# Mutating an antibody Fv against acylphosphatase

The target was acylphosphatase from Serratia proteamaculans.

Target sequence: MTQVCIAAYVYGVVQGVGFRYNTQHQATALGLSGYARNLDDGSVEVLACGEQPQVDKLVEWLKNGGPRSARVDRVLVEPRGAADFQGFSIRY

Starting Fv: VH: QVQLVQSGAEVKKPGSSVKVSCKASGGTFSIYVYSWVRQAPGQGLEYLGYIWPLYDTENYNEKFKGRVTITADKSTSTAYMELSSLRSEDTAVYYCARYGVGTTDYFTAEMVWGQGTMVTVSS VL: DVVMTQSPLSLPVTLGQPASISCRSSQSLVDDDGNTYLNWFQQRPGQSPRRLIYKASNRASGVPDRFSGSGSGTDFTLKISRVEAEDVGVYYCMQDLESPYTFGQGTKLEIK

This is the structural model for those sequences.
Amino acid sequence: MTQVCIAAYVYGVVQGVGFRYNTQHQATALGLSGYARNLDDGSVEVLACGEQPQVDKLVEWLKNGGPRSARVDRVLVEPRGAADFQGFSIRY
Amino acid sequence: QVQLVQSGAEVKKPGSSVKVSCKASGGTFSIYVYSWVRQAPGQGLEYLGYIWPLYDTENYNEKFKGRVTITADKSTSTAYMELSSLRSEDTAVYYCARYGVGTTDYFTAEMVWGQGTMVTVSS
Amino acid sequence: DVVMTQSPLSLPVTLGQPASISCRSSQSLVDDDGNTYLNWFQQRPGQSPRRLIYKASNRASGVPDRFSGSGSGTDFTLKISRVEAEDVGVYYCMQDLESPYTFGQGTKLEIK
Repeated sequence: MTQVCIAAYVYGVVQGVGFRYNTQHQATALGLSGYARNLDDGSVEVLACGEQPQVDKLVEWLKNGGPRSARVDRVLVEPRGAADFQGFSIRY
Repeated sequence: QVQLVQSGAEVKKPGSSVKVSCKASGGTFSIYVYSWVRQAPGQGLEYLGYIWPLYDTENYNEKFKGRVTITADKSTSTAYMELSSLRSEDTAVYYCARYGVGTTDYFTAEMVWGQGTMVTVSS
Repeated sequence: DVVMTQSPLSLPVTLGQPASISCRSSQSLVDDDGNTYLNWFQQRPGQSPRRLIYKASNRASGVPDRFSGSGSGTDFTLKISRVEAEDVGVYYCMQDLESPYTFGQGTKLEIK
């Protein structure tokens, strides 16, 4: 089983629309750890760690628009090093 | 053993384009990040961008203002870098590189580098 | 962009003596995941680069233990405890925290 950590940068109408909360719910259901955080440029940073198939599902969900309340225009995925997060949190 | 084999040297005129290939062997192609780095004669290393075929996502150094396009062909396990509107200062060796195999932490694996492709831009 | 500044740019060393190369970043390379995204590369004459150190202090596979990396935040050091003839080349630090990933200017190590 391949464990991966990634940072997904999500652009669009993604702040102030419940995006981070819905991402936390989705990531937790997939057994992923990490966090979601609003950035100053209007994007949301989603750092996710877990089994590669489950991370893939989260990334696909983000690329397919995430929650209905948001509009996702672009998702940039960057590799990250292994990290030991406890669950999936919202960071401010 | 993982190897990255790049296409051969090219001589180009200003204003034209070059497309360099980087064929990967060993391991599952799509799960790795493929980066492109160049080195002008006698100069240091400069990052151009990357592609992560698994997630179909790429990112570029904004210095190149859309002149660089990085793509991948999963069926041939080959990454490509195309640089357009070539200038004499684009003369460099172009390297592809990827993180190694056998780890879940992409940054801890041995990086594998291609042999480099010399691109000479002259009139 | 994160600016990576190396010193010295030229480093003549006597065989068997230690060598030390510094790298400073314009911002912290420690991410909220707890990792430090600093690498050291060696480029021997006429060859492609190879990674020596990842995450500031971890030796890559097959790298001799005379190479060590240290530092945190913005200040990093590569040390060679006893320079050997095969260590001749150019050494680069690189950050892979934030795109575009950036290199230091390089340090040319030569045997006196």

All structures and binding outcomes here were computed, and none was checked by experiment.

1. The first variant was L:Y37W (H: and L: mark the heavy and light chains, target residues have no prefix, and each chain is numbered sequentially). This CDR-L1 tyrosine lay against R80 and hydrogen-bonded to the G81 backbone. Predicted binding was reduced, so the starting design remained the running best. No reliable pose emerged, but tryptophan is bulkier and lacks the hydroxyl, so it may have fitted poorly against that backbone.

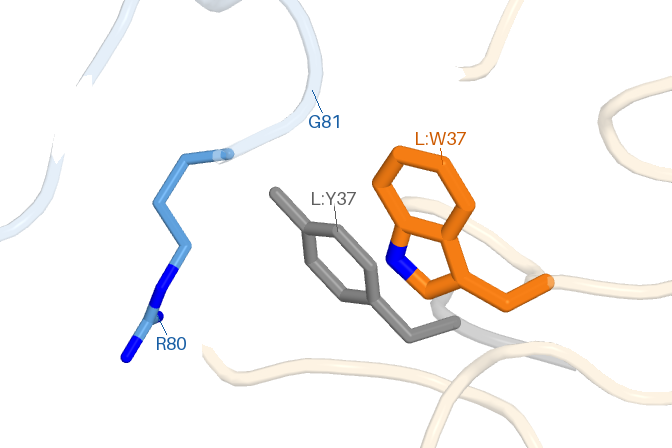
L:Y37W beside R80 and G81, with the old side chain gray, the new one orange and target residues blue. Each close-up shows one of several predicted models, with close polar atoms joined by dashes; a bond that most other predictions lack is treated as absent in the text.

2. L:D32W replaced a CDR-L1 aspartate that formed salt bridges with R37 and R91. Predicted binding was essentially unchanged, and the mutation was not kept. The tryptophan settled against A83 and F85, while neighboring residues lost polar contacts with R80, G81 and A82. New hydrophobic contact probably offset those losses.

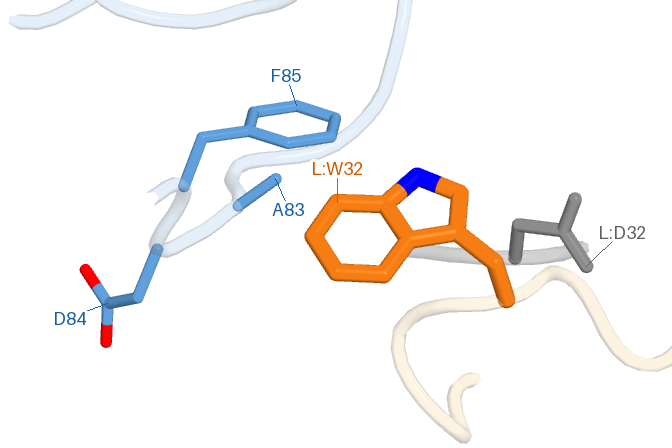
L:D32W near A83, D84 and F85, with the old binder overlaid on the new pose.

3. In CDR-H3, H:T104Q lengthened a residue that rested on Q3. The variant probably underperformed in silico and was dropped. Glutamine only grazed Q3 and V4, suggesting that its longer, more flexible side chain found no stable seat.

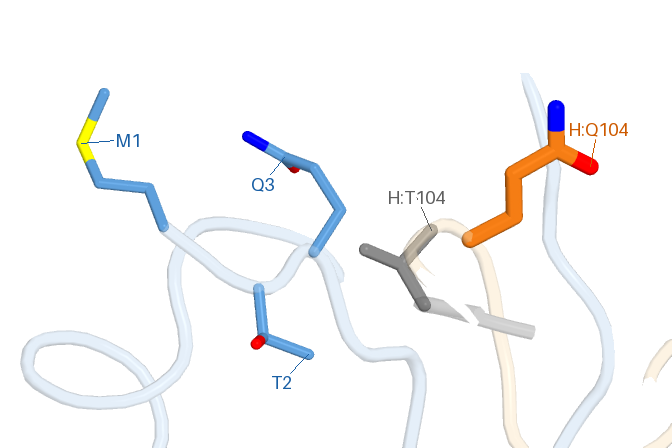
H:T104Q with target residues M1, T2 and Q3.

4. L:D33T changed a CDR-L1 aspartate that sat against F85. Predicted binding improved, and this became the running best. Threonine contacted L47 and A83 as well as F85, although H:D56 and H:T57 lost hydrogen bonds. This nonpolar patch likely suited a neutral, methyl-bearing side chain better than a carboxylate, which is costly to strip of water.

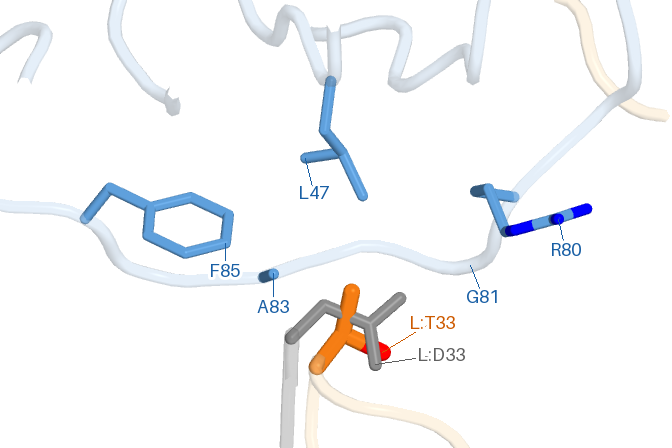
L:D33T among L47, R80, G81, A83 and F85.

5. H:V101F enlarged a CDR-H3 valine that only brushed V4. Predicted binding was probably reduced, so valine stayed. The phenylalanine found no lasting partner, and the pose shifted, with H:Y50 and H:W52 losing contacts to V77. The ring may have been hard to accommodate without disturbing CDR-H2.

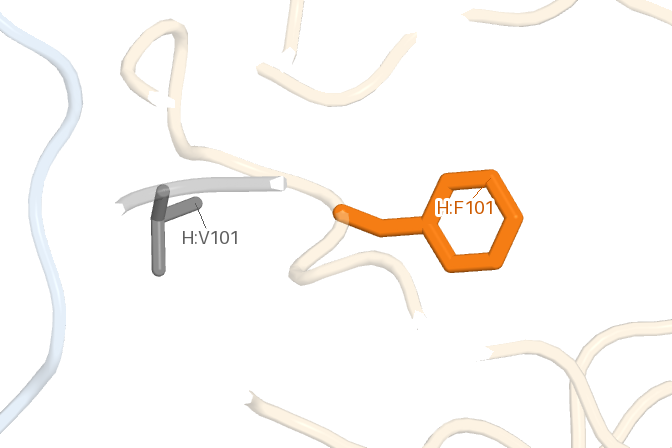
H:V101F with the old binder overlaid on the new pose and no target residue close enough to draw.

6. H:T103S and H:T104S came together with the reversion L:T33D. H:T103 skimmed T2, Q3 and V4, H:T104 leaned on Q3, and L:T33 covered L47, A83 and F85. Predicted binding stayed about level, and none was retained. All the mutated positions loosened their contacts, but hydrogen bonds appeared from H:D56 to K63, H:T57 to V77 and H:N59 to R74, possibly compensating.

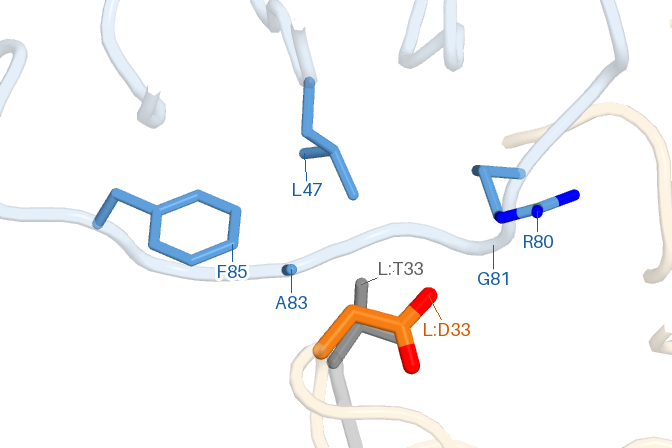
L:T33D with L47, R80, G81, A83 and F85.

7. H:W52F shrank the CDR-H2 tryptophan nestled among I6, V77, E78 and P79. It underperformed the running best in silico and was discarded. Phenylalanine reached the same residues, but H:Y50 lost its hydrogen bond to V77 and H:F107 came off R80. The smaller ring presumably filled this site less completely.

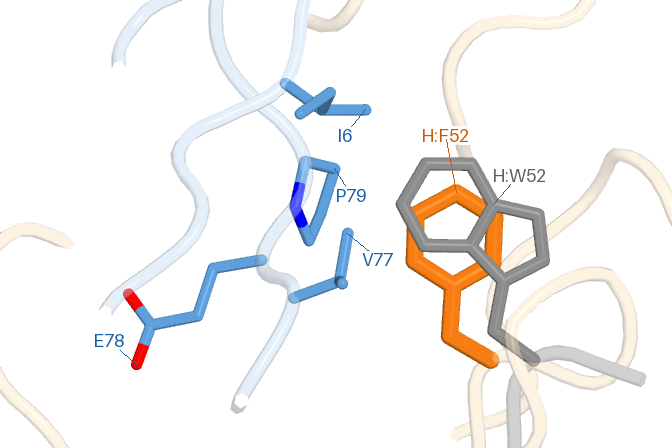
H:W52F against I6, V77, E78 and P79.

8. H:T57V swapped a hydroxyl for a methyl group on a CDR-H2 residue touching V77. The result was reduced predicted binding, and threonine stayed. Valine still touched V77, but H:W52 lost contact with E78 and H:Y55 with V77. Threonine hydrogen-bonded to the V77 backbone in several other models, so its hydroxyl may have mattered, although the running best did not show that bond.

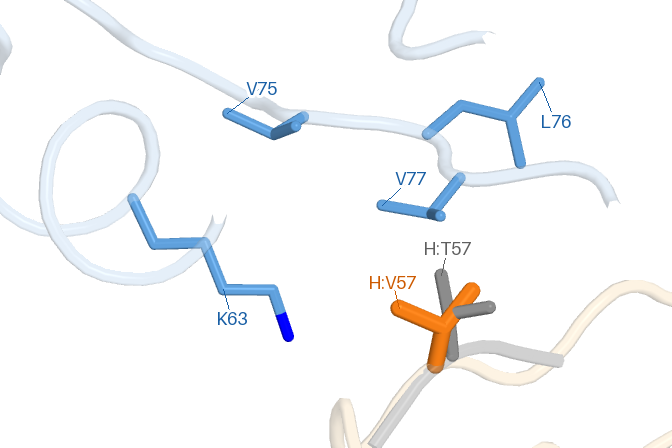
H:T57V near K63, V75, L76 and V77.

9. H:T104S, this time alone, removed a methyl group from the threonine resting on Q3. Predicted binding was about the same, so it was not carried forward. Serine contacted T2 instead. CDR-H2 gained hydrogen bonds to V77 and E78 while contacts with Q52 and L47 were lost, perhaps an even trade.

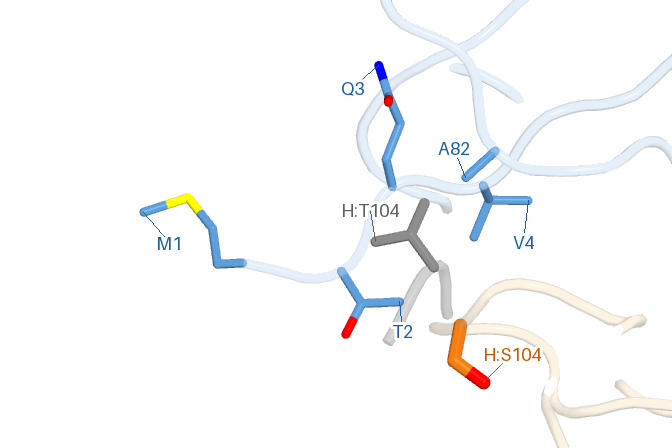
H:T104S with M1, T2, Q3, V4 and A82.

10. H:Y50M replaced a CDR-H2 tyrosine that hydrogen-bonded to the V77 backbone. This variant outperformed the running best in silico and took its place. Methionine lay against E78, while H:T57 bonded to the V77 backbone and H:N59 to E78. A slimmer, flexible side chain may have let its neighbors settle along this target strand.

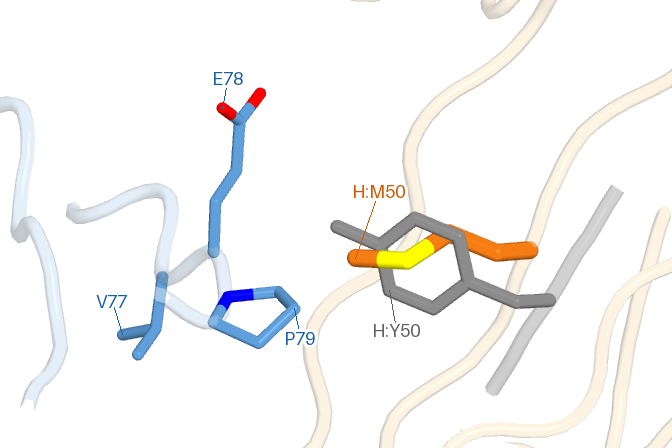
H:Y50M beside V77, E78 and P79.

11. H:T104S was then made in the new running best, where the threonine only grazed Q3. Predicted binding was reduced, and the mutation was rejected. Serine made glancing contact with Q3 and A82, and other residues gained contacts, so the interface offered no clear explanation. A mutation's effect can evidently depend on its background.

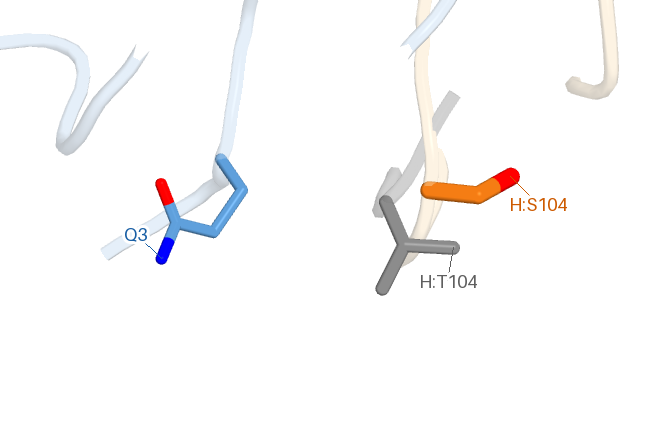
H:T104S next to Q3.

12. L:N35T altered the CDR-L1 asparagine that lay on G81 and hydrogen-bonded to the backbone of G81 and A82. The variant underperformed in silico, so asparagine remained. Threonine hardly reached either residue, and the salt bridge from L:D31 to R80 disappeared. The shorter, branched side chain probably could not reproduce the amide's bonding geometry.

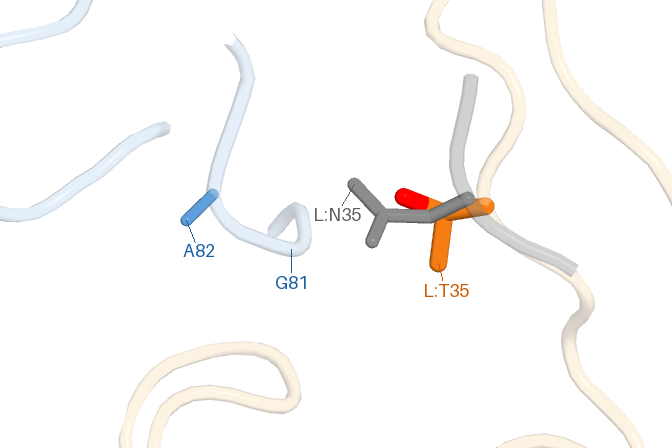
L:N35T with G81 and A82.

13. In CDR-L3, L:L97F replaced a leucine in marginal contact with R80. It reduced predicted binding and was set aside. Phenylalanine engaged R80 no better, and despite gains elsewhere, CDR-L1 lost its R80 salt bridge and contacts with Y35 and L47. The added bulk may have unsettled that loop.

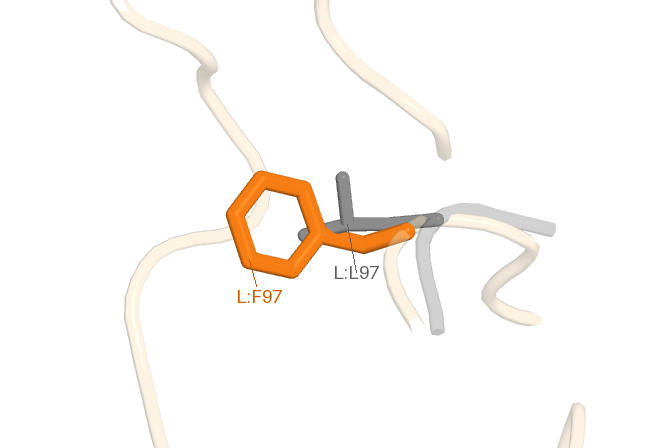
L:L97F, with no target residue near enough to draw.

14. The next variant combined H:V33I, H:V101R and L:T33D. H:V33 in CDR-H1 touched P79, H:V101 had no consistent partner, and L:T33 sat on L47, A83 and F85. Predicted binding was roughly unchanged, and the running best stood. Isoleucine kept P79 and arginine reached T2, but aspartate held the nonpolar patch only loosely and L:D32 lost its R91 salt bridge. Heavy-chain gains and light-chain losses may have canceled.

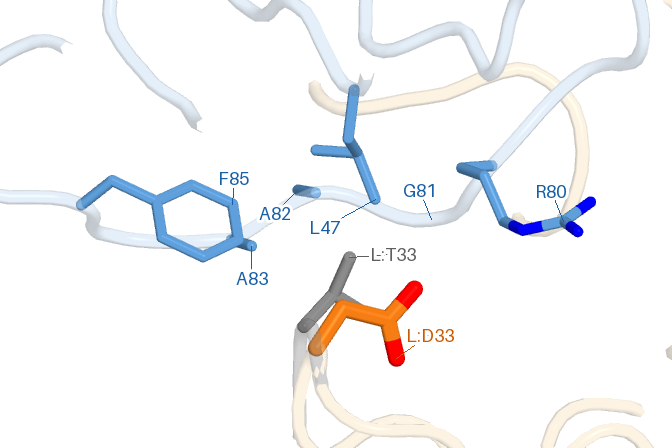
L:T33D near L47, R80, G81, A82, A83 and F85.

15. H:V33I and H:V101R were next combined with H:I31V, in CDR-H1. Beforehand, H:I31 brushed Q52, H:V33 touched P79 and H:V101 lacked a stable contact. Predicted binding improved, and all three mutations entered the running best. H:V31 had no lasting contact, H:I33 stayed on P79, and H:R101 lay against Q52 and hydrogen-bonded to it. H:Y55 also gained a bond to Q52. No single mutation could be credited, and the contrast with variant 14 could reflect keeping L:T33, adding H:I31V, or both.

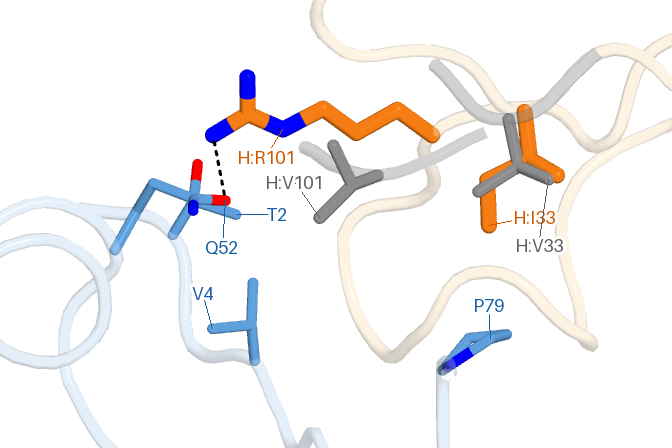
H:V101R and H:V33I with T2, V4, Q52 and P79.

16. H:W52F was made on this background, where tryptophan still contacted I6, V77, E78 and P79. Predicted binding was reduced, and tryptophan was retained. Phenylalanine held only V77. Together with variant 7, this suggested that the site needed the broader indole ring.

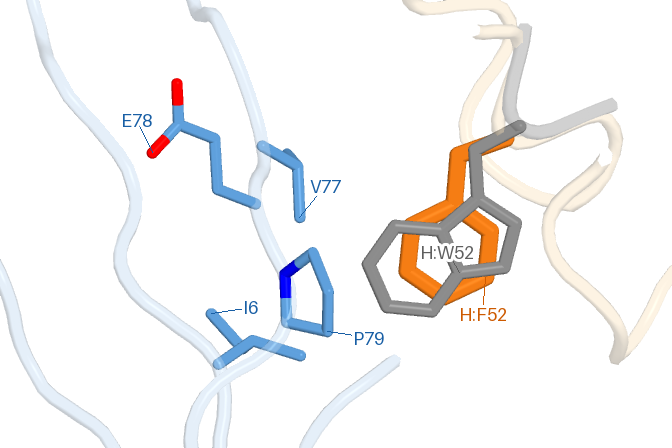
H:W52F with I6, V77, E78 and P79.

17. H:L54Y, H:E58V and L:D31Y were introduced together. In CDR-H2, H:L54 skimmed Q52 and D56 and H:E58 grazed L76, while L:D31 formed a salt bridge with R80. There was no clear change in predicted binding, and the set was not kept. H:Y54 hydrogen-bonded to D56, H:V58 remained peripheral, and L:Y31 lay across L47, R80 and A83. These gains may have been offset by losing the salt bridge and packing from H:Y55, H:N59 and H:R101.

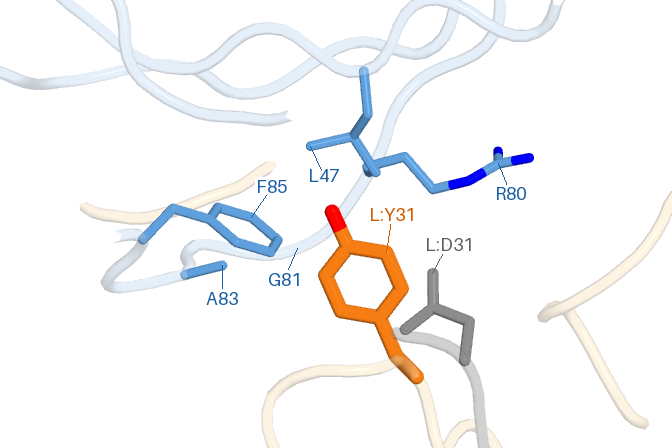
L:D31Y among L47, R80, G81, A83 and F85.

18. H:R101L removed the CDR-H3 arginine that lay against Q52 and hydrogen-bonded to it. Predicted binding was effectively unchanged, so arginine stayed. Leucine scarcely reached Q52, while H:D56 and H:T57 gained hydrogen bonds to K63 and V75, respectively. The arginine's bond therefore seemed dispensable, or at least replaceable.

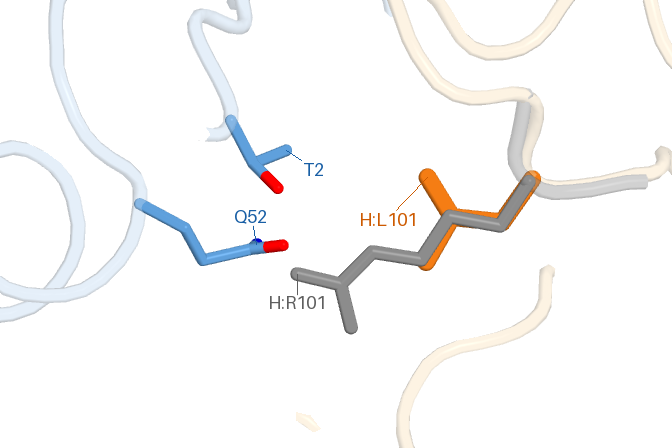
H:R101L near T2 and Q52.

19. H:T57V was combined with the reversions H:I33V and H:R101V. H:T57 touched V77 and bonded to its backbone, H:I33 rested on P79, and H:R101 engaged Q52. The variant underperformed by a wide margin in silico and was discarded. No trustworthy pose was available to explain why. H:T57V had reduced predicted binding alone and likely contributed, but its share could not be separated from that of the reversions.

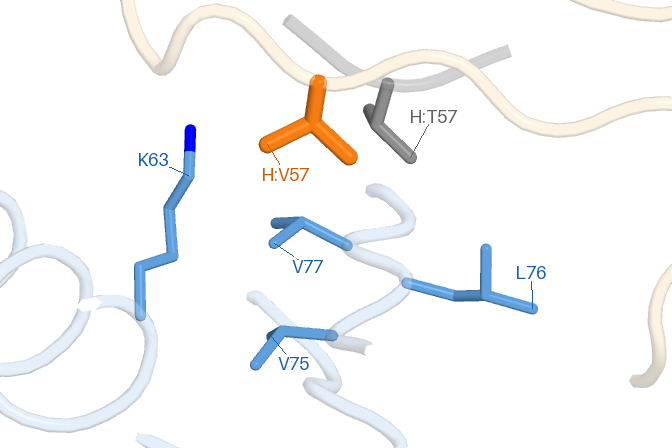
H:T57V with K63, V75, L76 and V77.

The best design overall was variant 15, which far outperformed the starting Fv in silico, with a modeled interface of moderate confidence. It carried H:I31V, H:V33I, H:Y50M, H:V101R and L:D33T.

Final Fv: VH: QVQLVQSGAEVKKPGSSVKVSCKASGGTFSVYIYSWVRQAPGQGLEYLGMIWPLYDTENYNEKFKGRVTITADKSTSTAYMELSSLRSEDTAVYYCARYGRGTTDYFTAEMVWGQGTMVTVSS VL: DVVMTQSPLSLPVTLGQPASISCRSSQSLVDDTGNTYLNWFQQRPGQSPRRLIYKASNRASGVPDRFSGSGSGTDFTLKISRVEAEDVGVYYCMQDLESPYTFGQGTKLEIK

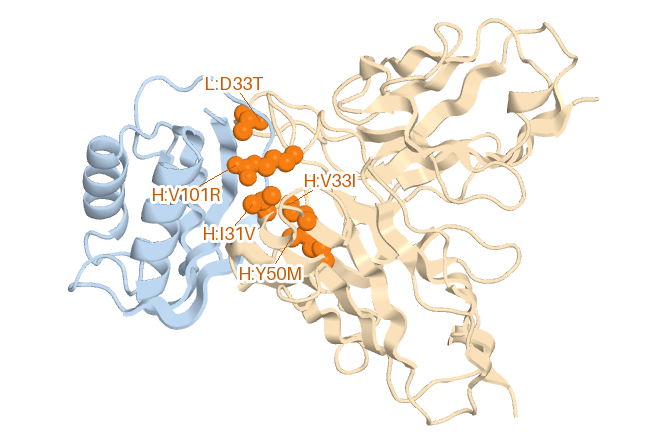
The final complex, with the target pale blue, the binder pale orange and side chains that differ from the start shown as orange spheres.

The predictions favored a binder that gripped the L76 to P79 strand with CDR-H2 and the following R80 to F85 loop with CDR-L1. Along the strand, they preferred a large indole at H:52, a small hydroxyl-bearing residue at H:57, and flexible methionine over tyrosine at H:50. On the loop, they preferred the backbone-bonding side chains of L:N35 and L:Y37, with neutral threonine at L:33 facing L47, A83 and F85. H:Y55, H:N59, H:D105 and H:F107 also carried the modeled interface but were never varied. H:V31, H:I33 and H:R101 were favored only as a group.

Charge was negotiable at L:31 and L:32, where aromatic packing roughly matched salt bridges, and at H:101, where leucine did about as well as arginine. The predictions argued against shrinking H:W52, replacing the polar groups at H:57, L:35 and L:37, or adding bulk at L:97. Phenylalanine at H:101 and glutamine at H:104 were probably unfavorable too, and serine at H:104 was neutral at best.